# Fitting a minibinder to the pocket of FKBP15-1

A lone tryptophan, surrounded by aromatic and aliphatic side chains, marked the binding site on FKBP15-1, a peptidyl-prolyl cis-trans isomerase from Arabidopsis thaliana. An 84-residue minibinder was mutated against this site, each step starting from the best design so far, the baseline. All complexes were computer models and all binding outcomes were predictions drawn from them, with nothing measured.

Target sequence: KKSGDVTELQIGVKYKPQKCDLQAHKGDKIKVHYRGKLTDGTVFDSSFERGDPIEFELGTGQVIPGWDQGLLGACVGEKRKLKIPSKLGYGDNGSPPKIPGGATLIFDTELVAVNGEPSSEAKSKNEL

Starting binder: QDFEGLSEEEKEELARRYRYMARRLEEGGAKSAGDMLDLATAYVRLVKLAGDKEAKRKGRALIYKLMEKYPPVSPKMLRELDAQ

This is the structural model for those sequences.
């Protein structure tokens, strides 16, 4: 095992809004900003630079299992750091060229919307 | 997605609905990651429901593109597509 590898999904809540108006459940269409990196710090993708969060149906296998599991129950506006073992990511095969086989994946995530609805905090900013 | 409880007529009706959805997404350009994921899902379901060879070919190409551009996208869809 390499330094920084994990054997189980680790979920770190980095920010949770004071009021949790909307939570992501299985089957919801959610929008997520993310930055993904390897344990050596190499960033392999970031939606933040594009300004274009990924939208997908949670819990249905459109994304890697670490995401489907790690984002369940997140509040809109919540920021989570996910450390994903390879078995819940891309396994022994990886996803060349960016993701080698056996890689632990680290994602900084921000839940932007659930079923098209942003947080109350975001709505207040837009109105001001 | 498991369709084994459906009659052949029910499978065919559902396949027609997924073909319609796929056509609409294709006509719209399917430019966002969300649209492309919905289209890929529709192709996987068409293969499972009806053995749709065109959907299989299109689905493979789209899923490879999605996995390359959006690393969170799961290889599971590709495996399900190829298992048929």
């Amino acid at each position: 095992k390499k330094s920084g590898d994990v054997t189980e999904l680790q979920i770190g809540v980095k920010y949770k809004p004071q009021k949790c108006d909307l939570q992501a459940h299985k089957g919801d269409k959610i929008k997520v900003h993310y930055r993904g990196k390897l344990t050596d710090g190499t960033v392999f993708d970031s939606s933040f630079e594009r300004g274009d969060p990924i939208e997908f149906e949670l819990g249905t296998g459109q994304v890697i299992p670490g995401w489907d599991q790690g984002l369940l129950g997140a509040c809109v506006g919540e920021k989570r750091k996910l450390k994903i073992p390879s078995k819940l990511g891309y396994g022994d095969n990886g996803s060349p060229p960016k993701i080698p086989g056996g890689a632990t994946l680290i994602f900084d995530t921000e839940l932007v919307a659930v079923n098209g609805e942003p947080s109350s905090e975001a709505k207040s900013k837009n109105e001001l | 997605q498991d369709f084994e409880g459906l009659s052949e007529e029910e499978k065919e009706e559902l396949a027609r609905r997924y073909r319609y959805m796929a056509r609409r997404l294709e006509e719209g350009g399917a430019k966002s990651a969300g649209d492309m994921l919905d289209l890929a899902t529709a192709y996987v379901r068409l293969v499972k429901l009806a053995g749709d060879k065109e959907a299989k070919r299109k689905g493979r190409a789209l899923i490879y593109k999605l996995m390359e551009k959006y690393p969170p996208v799961s290889p599971k869809m590709l495996r399900e597509l190829d298992a048929q």

The tryptophan, target Trp67, faced a binder loop spanning positions 70 to 74. Throughout, mutated residues belong to the binder and their contact partners to the target.

## Helix 2 beside the pocket

The first step, p.Leu37Tyr, replaced a leucine resting against target Phe56 and Gln62. When it was modeled, the complex was greatly destabilized. No reliable binding pose emerged, perhaps because the bulky phenol could not fit the leucine's space.

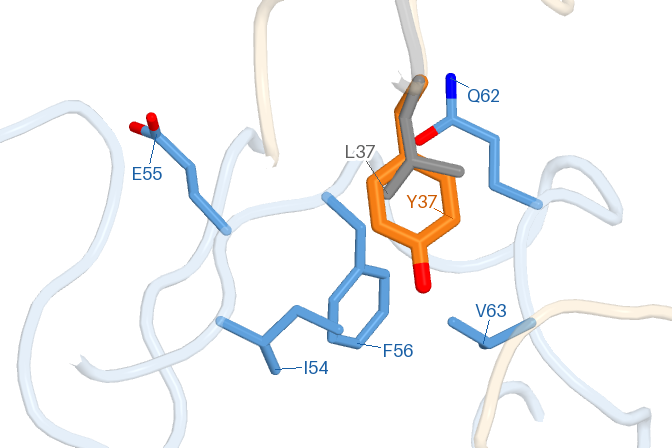
The p.Leu37Tyr site, with the old side chain gray, the new one orange, and target residues including Phe56 and Gln62 blue. Throughout, dashed lines are the polar contacts of just the one model drawn; some don't hold up in repeat predictions, and the text doesn't count them.

## The central loop and its flanks

The mutation p.Pro72Ile changed a loop proline that touched target Tyr34, Trp67 and Phe107 and shared a backbone hydrogen bond with Ile64. It yielded a binder predicted to grip more firmly, which became the baseline. Isoleucine kept those contacts and reached target Ile54 and Val63, probably filling the hydrophobic pocket more fully. Elsewhere, binder Leu37 gained a backbone hydrogen bond to target Gln62, and binder Arg45 a salt bridge to target Glu57.

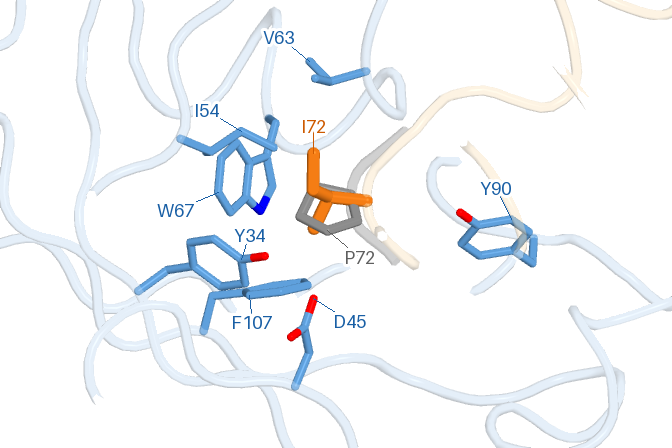
The p.Pro72Ile site among target Tyr34, Ile54, Val63, Trp67 and Phe107.

The next step combined p.Arg24Gln, at a helix 1 position without steady contact, p.Ile72Pro in the pocket, and p.Pro75Tyr, where helix 4 met target Tyr90. If these mutations were made, binding would probably be compromised. Tyr75 kept the Tyr90 contact and hydrogen-bonded to the backbone of target Gly94, but Pro72 lost target Ile54, Val63 and Phe107. The emptier pocket was a plausible cause, though it was not isolated here.

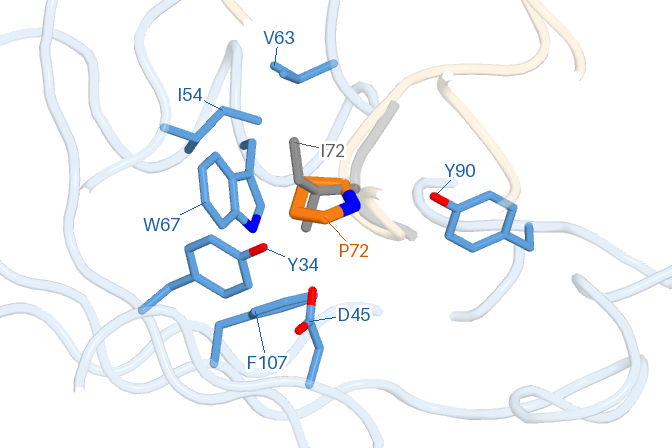
The p.Ile72Pro site with target Tyr34, Ile54, Val63 and Trp67.

Binder Val73 hydrogen-bonded to target Tyr90 through its backbone. When p.Val73Met was modeled, the complex was destabilized. That bond survived, but binder Leu37 lost its hydrogen bond to target Gln62, binder Met77 lost contact with the same residue, and the binder's Arg45 salt bridge disappeared. The longer side chain may have shifted how the binder sat.

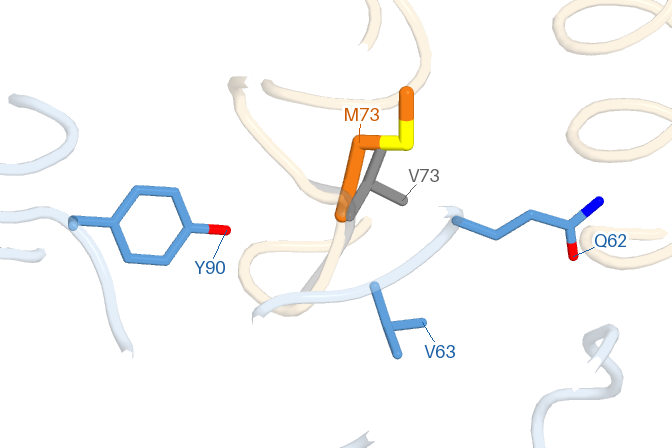
The p.Val73Met site near target Gln62, Val63 and Tyr90.

At the same valine beside target Tyr90, p.Val73Trp yielded a binder expected to grip far less firmly than the baseline. It could not be placed with confidence. Together with methionine, this suggested that position 73 tolerated large side chains poorly.

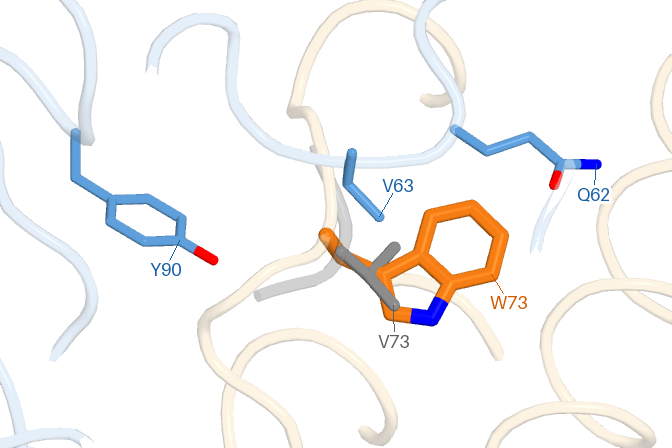
The p.Val73Trp site near target Gln62, Val63 and Tyr90.

Another step joined p.Gln1Met at the noncontacting terminus, p.Ile72Val in the pocket, and p.Ser74Leu, whose serine touched target Val63 and bonded backbone to backbone with Gln62. If these were made, binding would probably be severely compromised. Leu74 lay against target Val63, Ile64 and Tyr90, and Val72 bonded to Tyr90, but the loop's backbone bonds to Gln62 and Ile64 vanished. Leucine may have pushed the loop out of register, although the mutations were not separated.

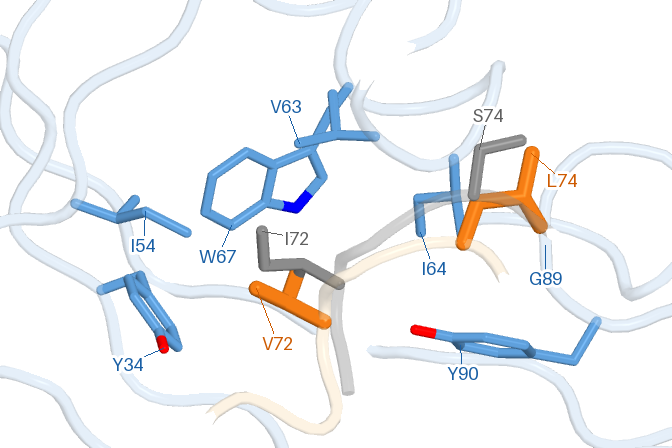
The p.Ile72Val and p.Ser74Leu sites with target Val63, Ile64, Trp67 and Tyr90.

Next, p.Arg45Lys altered the helix 2 partner of target Glu57, p.Pro71Trp replaced a loop proline contacting Phe44, Asp45 and Tyr90, and p.Ile72Tyr changed the pocket residue. When they were modeled, the complex was strongly destabilized. No dependable pose remained. Adjacent aromatic rings might have overcrowded the site, but no single mutation could be blamed.

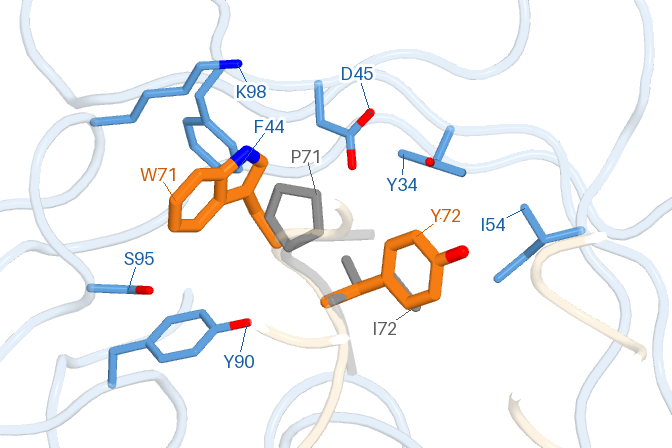
The p.Ile72Tyr and p.Pro71Trp sites with target Tyr34, Phe44, Asp45 and Tyr90.

The same proline changed in p.Pro71Gln, alongside two helix 4 mutations: p.Pro75Thr, against target Tyr90, and p.Lys76Tyr, whose lysine had no steady partner. They yielded a binder predicted to grip more firmly, and all three entered the baseline. Gln71 kept the proline's contacts, reached target Lys98 and added a backbone hydrogen bond to Asp45, plausibly through the amide hydrogen that proline lacks. Thr75 only grazed target Tyr90, while Tyr76 settled against Gly61. The gain belonged to the trio as a whole.

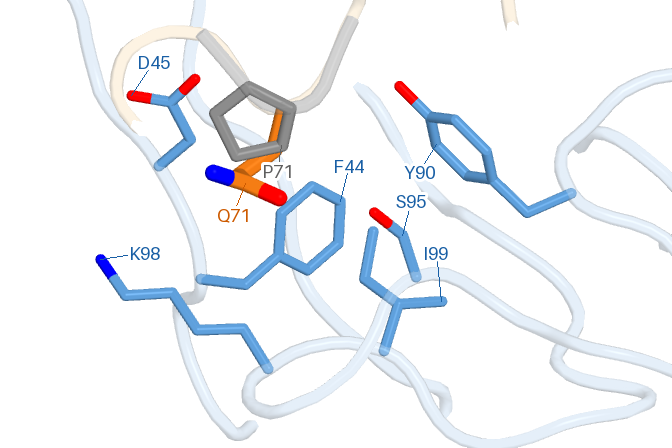
The p.Pro71Gln site with target Phe44, Asp45, Tyr90 and Lys98.

## The periphery at helices 1 and 3

The mutations p.Glu12Lys and p.Lys53Gln changed residues without steady contacts, while the accompanying p.Lys69Glu changed one that brushed target Asp45 and Arg50. If all three were made, binding would probably be about untouched. Glu69 remained just as marginal, which may explain why reversing its charge mattered little. Binder Gln71 gained target Ile99, binder Met77 lost target Gln62, and the baseline stood.

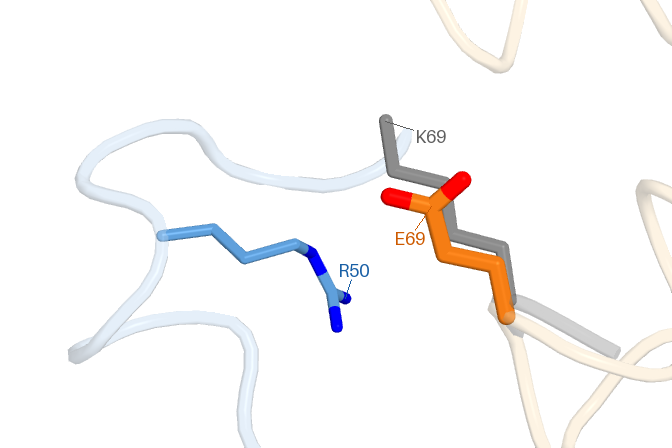
The p.Lys69Glu site near target Arg50.

When p.Glu12Lys was modeled alone, at its helix 1 position away from the target, the complex was probably destabilized. Lys12 also found no partner, yet binder Leu37 lost target Phe56 and binder Tyr70 lost target Arg50. No direct contact explained this uncertain result.

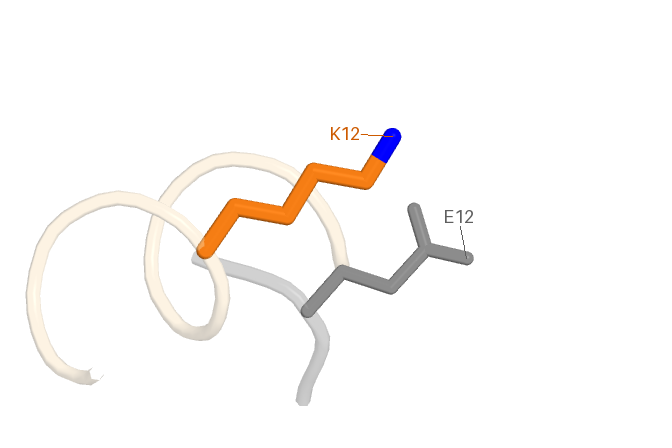
The p.Glu12Lys site, with no target residue close enough to draw.

## The pocket and its rim

In the baseline, binder Ile72 touched target Tyr34, Ile54, Trp67 and Phe107, with backbone bonds to Ile64 and now Tyr90. The mutation p.Ile72Val yielded a binder predicted to grip slightly more firmly, and it was carried forward. Valine kept everything except Ile54, so the contacts did not explain the small gain. The result did suggest that valine was not the main problem in its earlier pairing with binder Leu74.

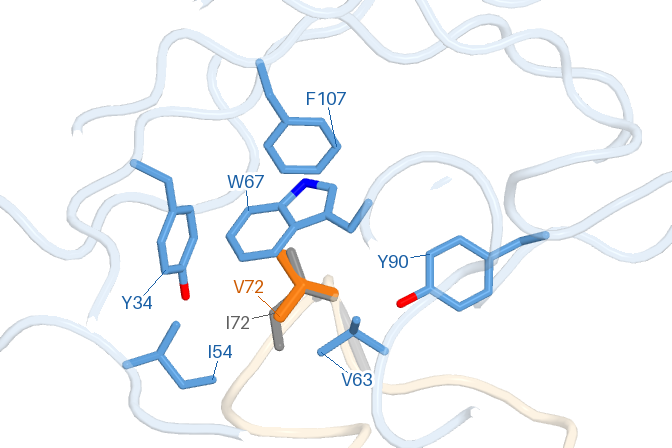
The p.Ile72Val site among target Tyr34, Ile54, Trp67 and Phe107.

The following step combined p.Arg45Lys, whose arginine by then lacked a steady partner, p.Val72Pro in the pocket, and p.Tyr76Lys, beside target Gly61. If these were made, binding would probably suffer. Neither lysine held the target, and Pro72 kept its aromatic neighbors but lost the backbone bond to target Tyr90. Contacts shifted elsewhere too, with binder Gly34 gaining target Glu55 and binder Gln71 losing target Lys98. Proline's missing amide hydrogen and the removed tyrosine ring could both have contributed.

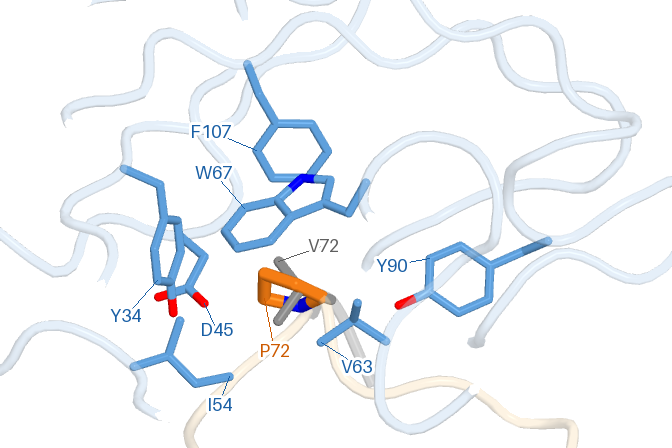
The p.Val72Pro site with target Tyr34, Trp67, Tyr90 and Phe107.

When p.Val72Met was modeled, replacing the valine among the target's aromatic rings, the complex was essentially unaffected. Methionine added target Ile54 and Val63, but binder Leu37 and Gln71 lost their respective backbone bonds to target Gln62 and Tyr90, and binder Tyr76 left target Gly61. These changes may have canceled out, and valine stayed.

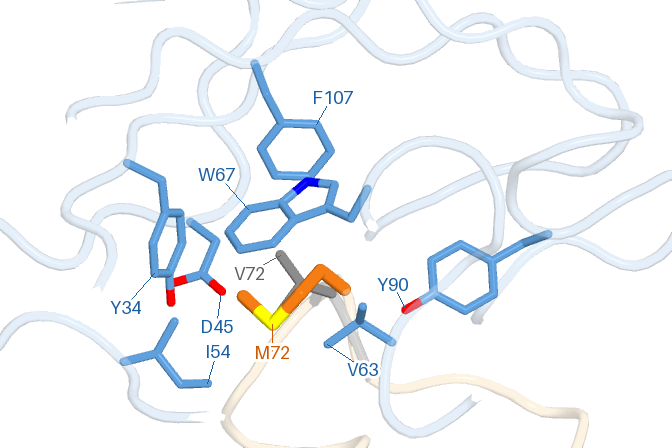
The p.Val72Met site among target Tyr34, Ile54, Val63 and Trp67.

The mutation p.Ser74Ala removed the hydroxyl from the serine that met target Gln62 and Val63. It yielded a binder expected to hold far less firmly than the baseline. Alanine made no steady contact and the pose shifted, with binder Ala33 losing target Ile54 and binder Gln71 losing target Phe44. Since leucine had also lost the Gln62 bond, serine's small polar side chain may have supported the loop's shape, even though the bond itself used the backbone.

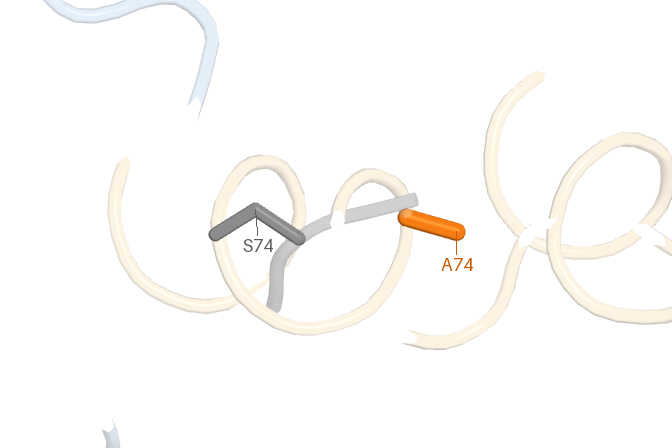
The p.Ser74Ala site, with the old binder laid onto the new pose and no target residue close enough to draw.

## The polar edge of helix 2

Binder Asp38 formed a salt bridge with target Lys29 and a hydrogen bond with Gln62. If p.Asp38Thr were made, binding would probably be much the same. Threonine gave up both interactions but hydrogen-bonded to target Lys29, suggesting that a neutral polar partner sufficed. The baseline kept aspartate.

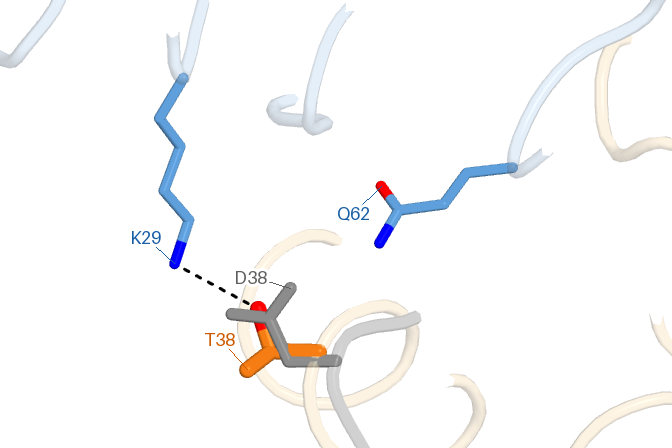
The p.Asp38Thr site with target Lys29 and Gln62.

## The whole interface

The best design carried p.Pro71Gln, p.Pro72Val, p.Pro75Thr and p.Lys76Tyr. It was predicted to bind far better than the starting binder, with a confidently modeled interface.

Final binder: QDFEGLSEEEKEELARRYRYMARRLEEGGAKSAGDMLDLATAYVRLVKLAGDKEAKRKGRALIYKLMEKYQVVSTYMLRELDAQ

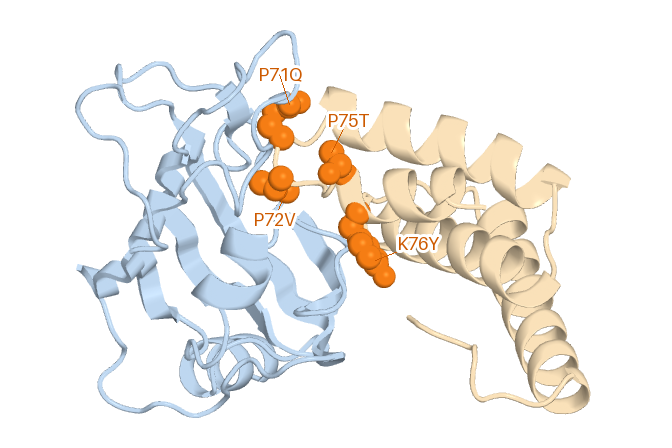
The final complex, with the target pale blue, the binder pale orange, and side chains that differ from the start as orange spheres.

The predictions favored a binder loop whose backbone hydrogen-bonded to target Asp45, Gln62, Ile64 and Tyr90 while position 72 placed a nonaromatic hydrophobic side chain against target Trp67. Valine, isoleucine and methionine all served there, whereas proline fared worse. Beside it, the models preferred a compact valine at 73 and serine at 74, with Gln71, Thr75 and Tyr76 favored as a group.

On the binder's helix 2, they favored leucine at 37 against target Phe56 and accepted aspartate or threonine at 38 facing target Lys29. They argued against tyrosine at 37, large side chains at 73, replacing the serine at 74 and, less certainly, bulky aromatics at both 71 and 72.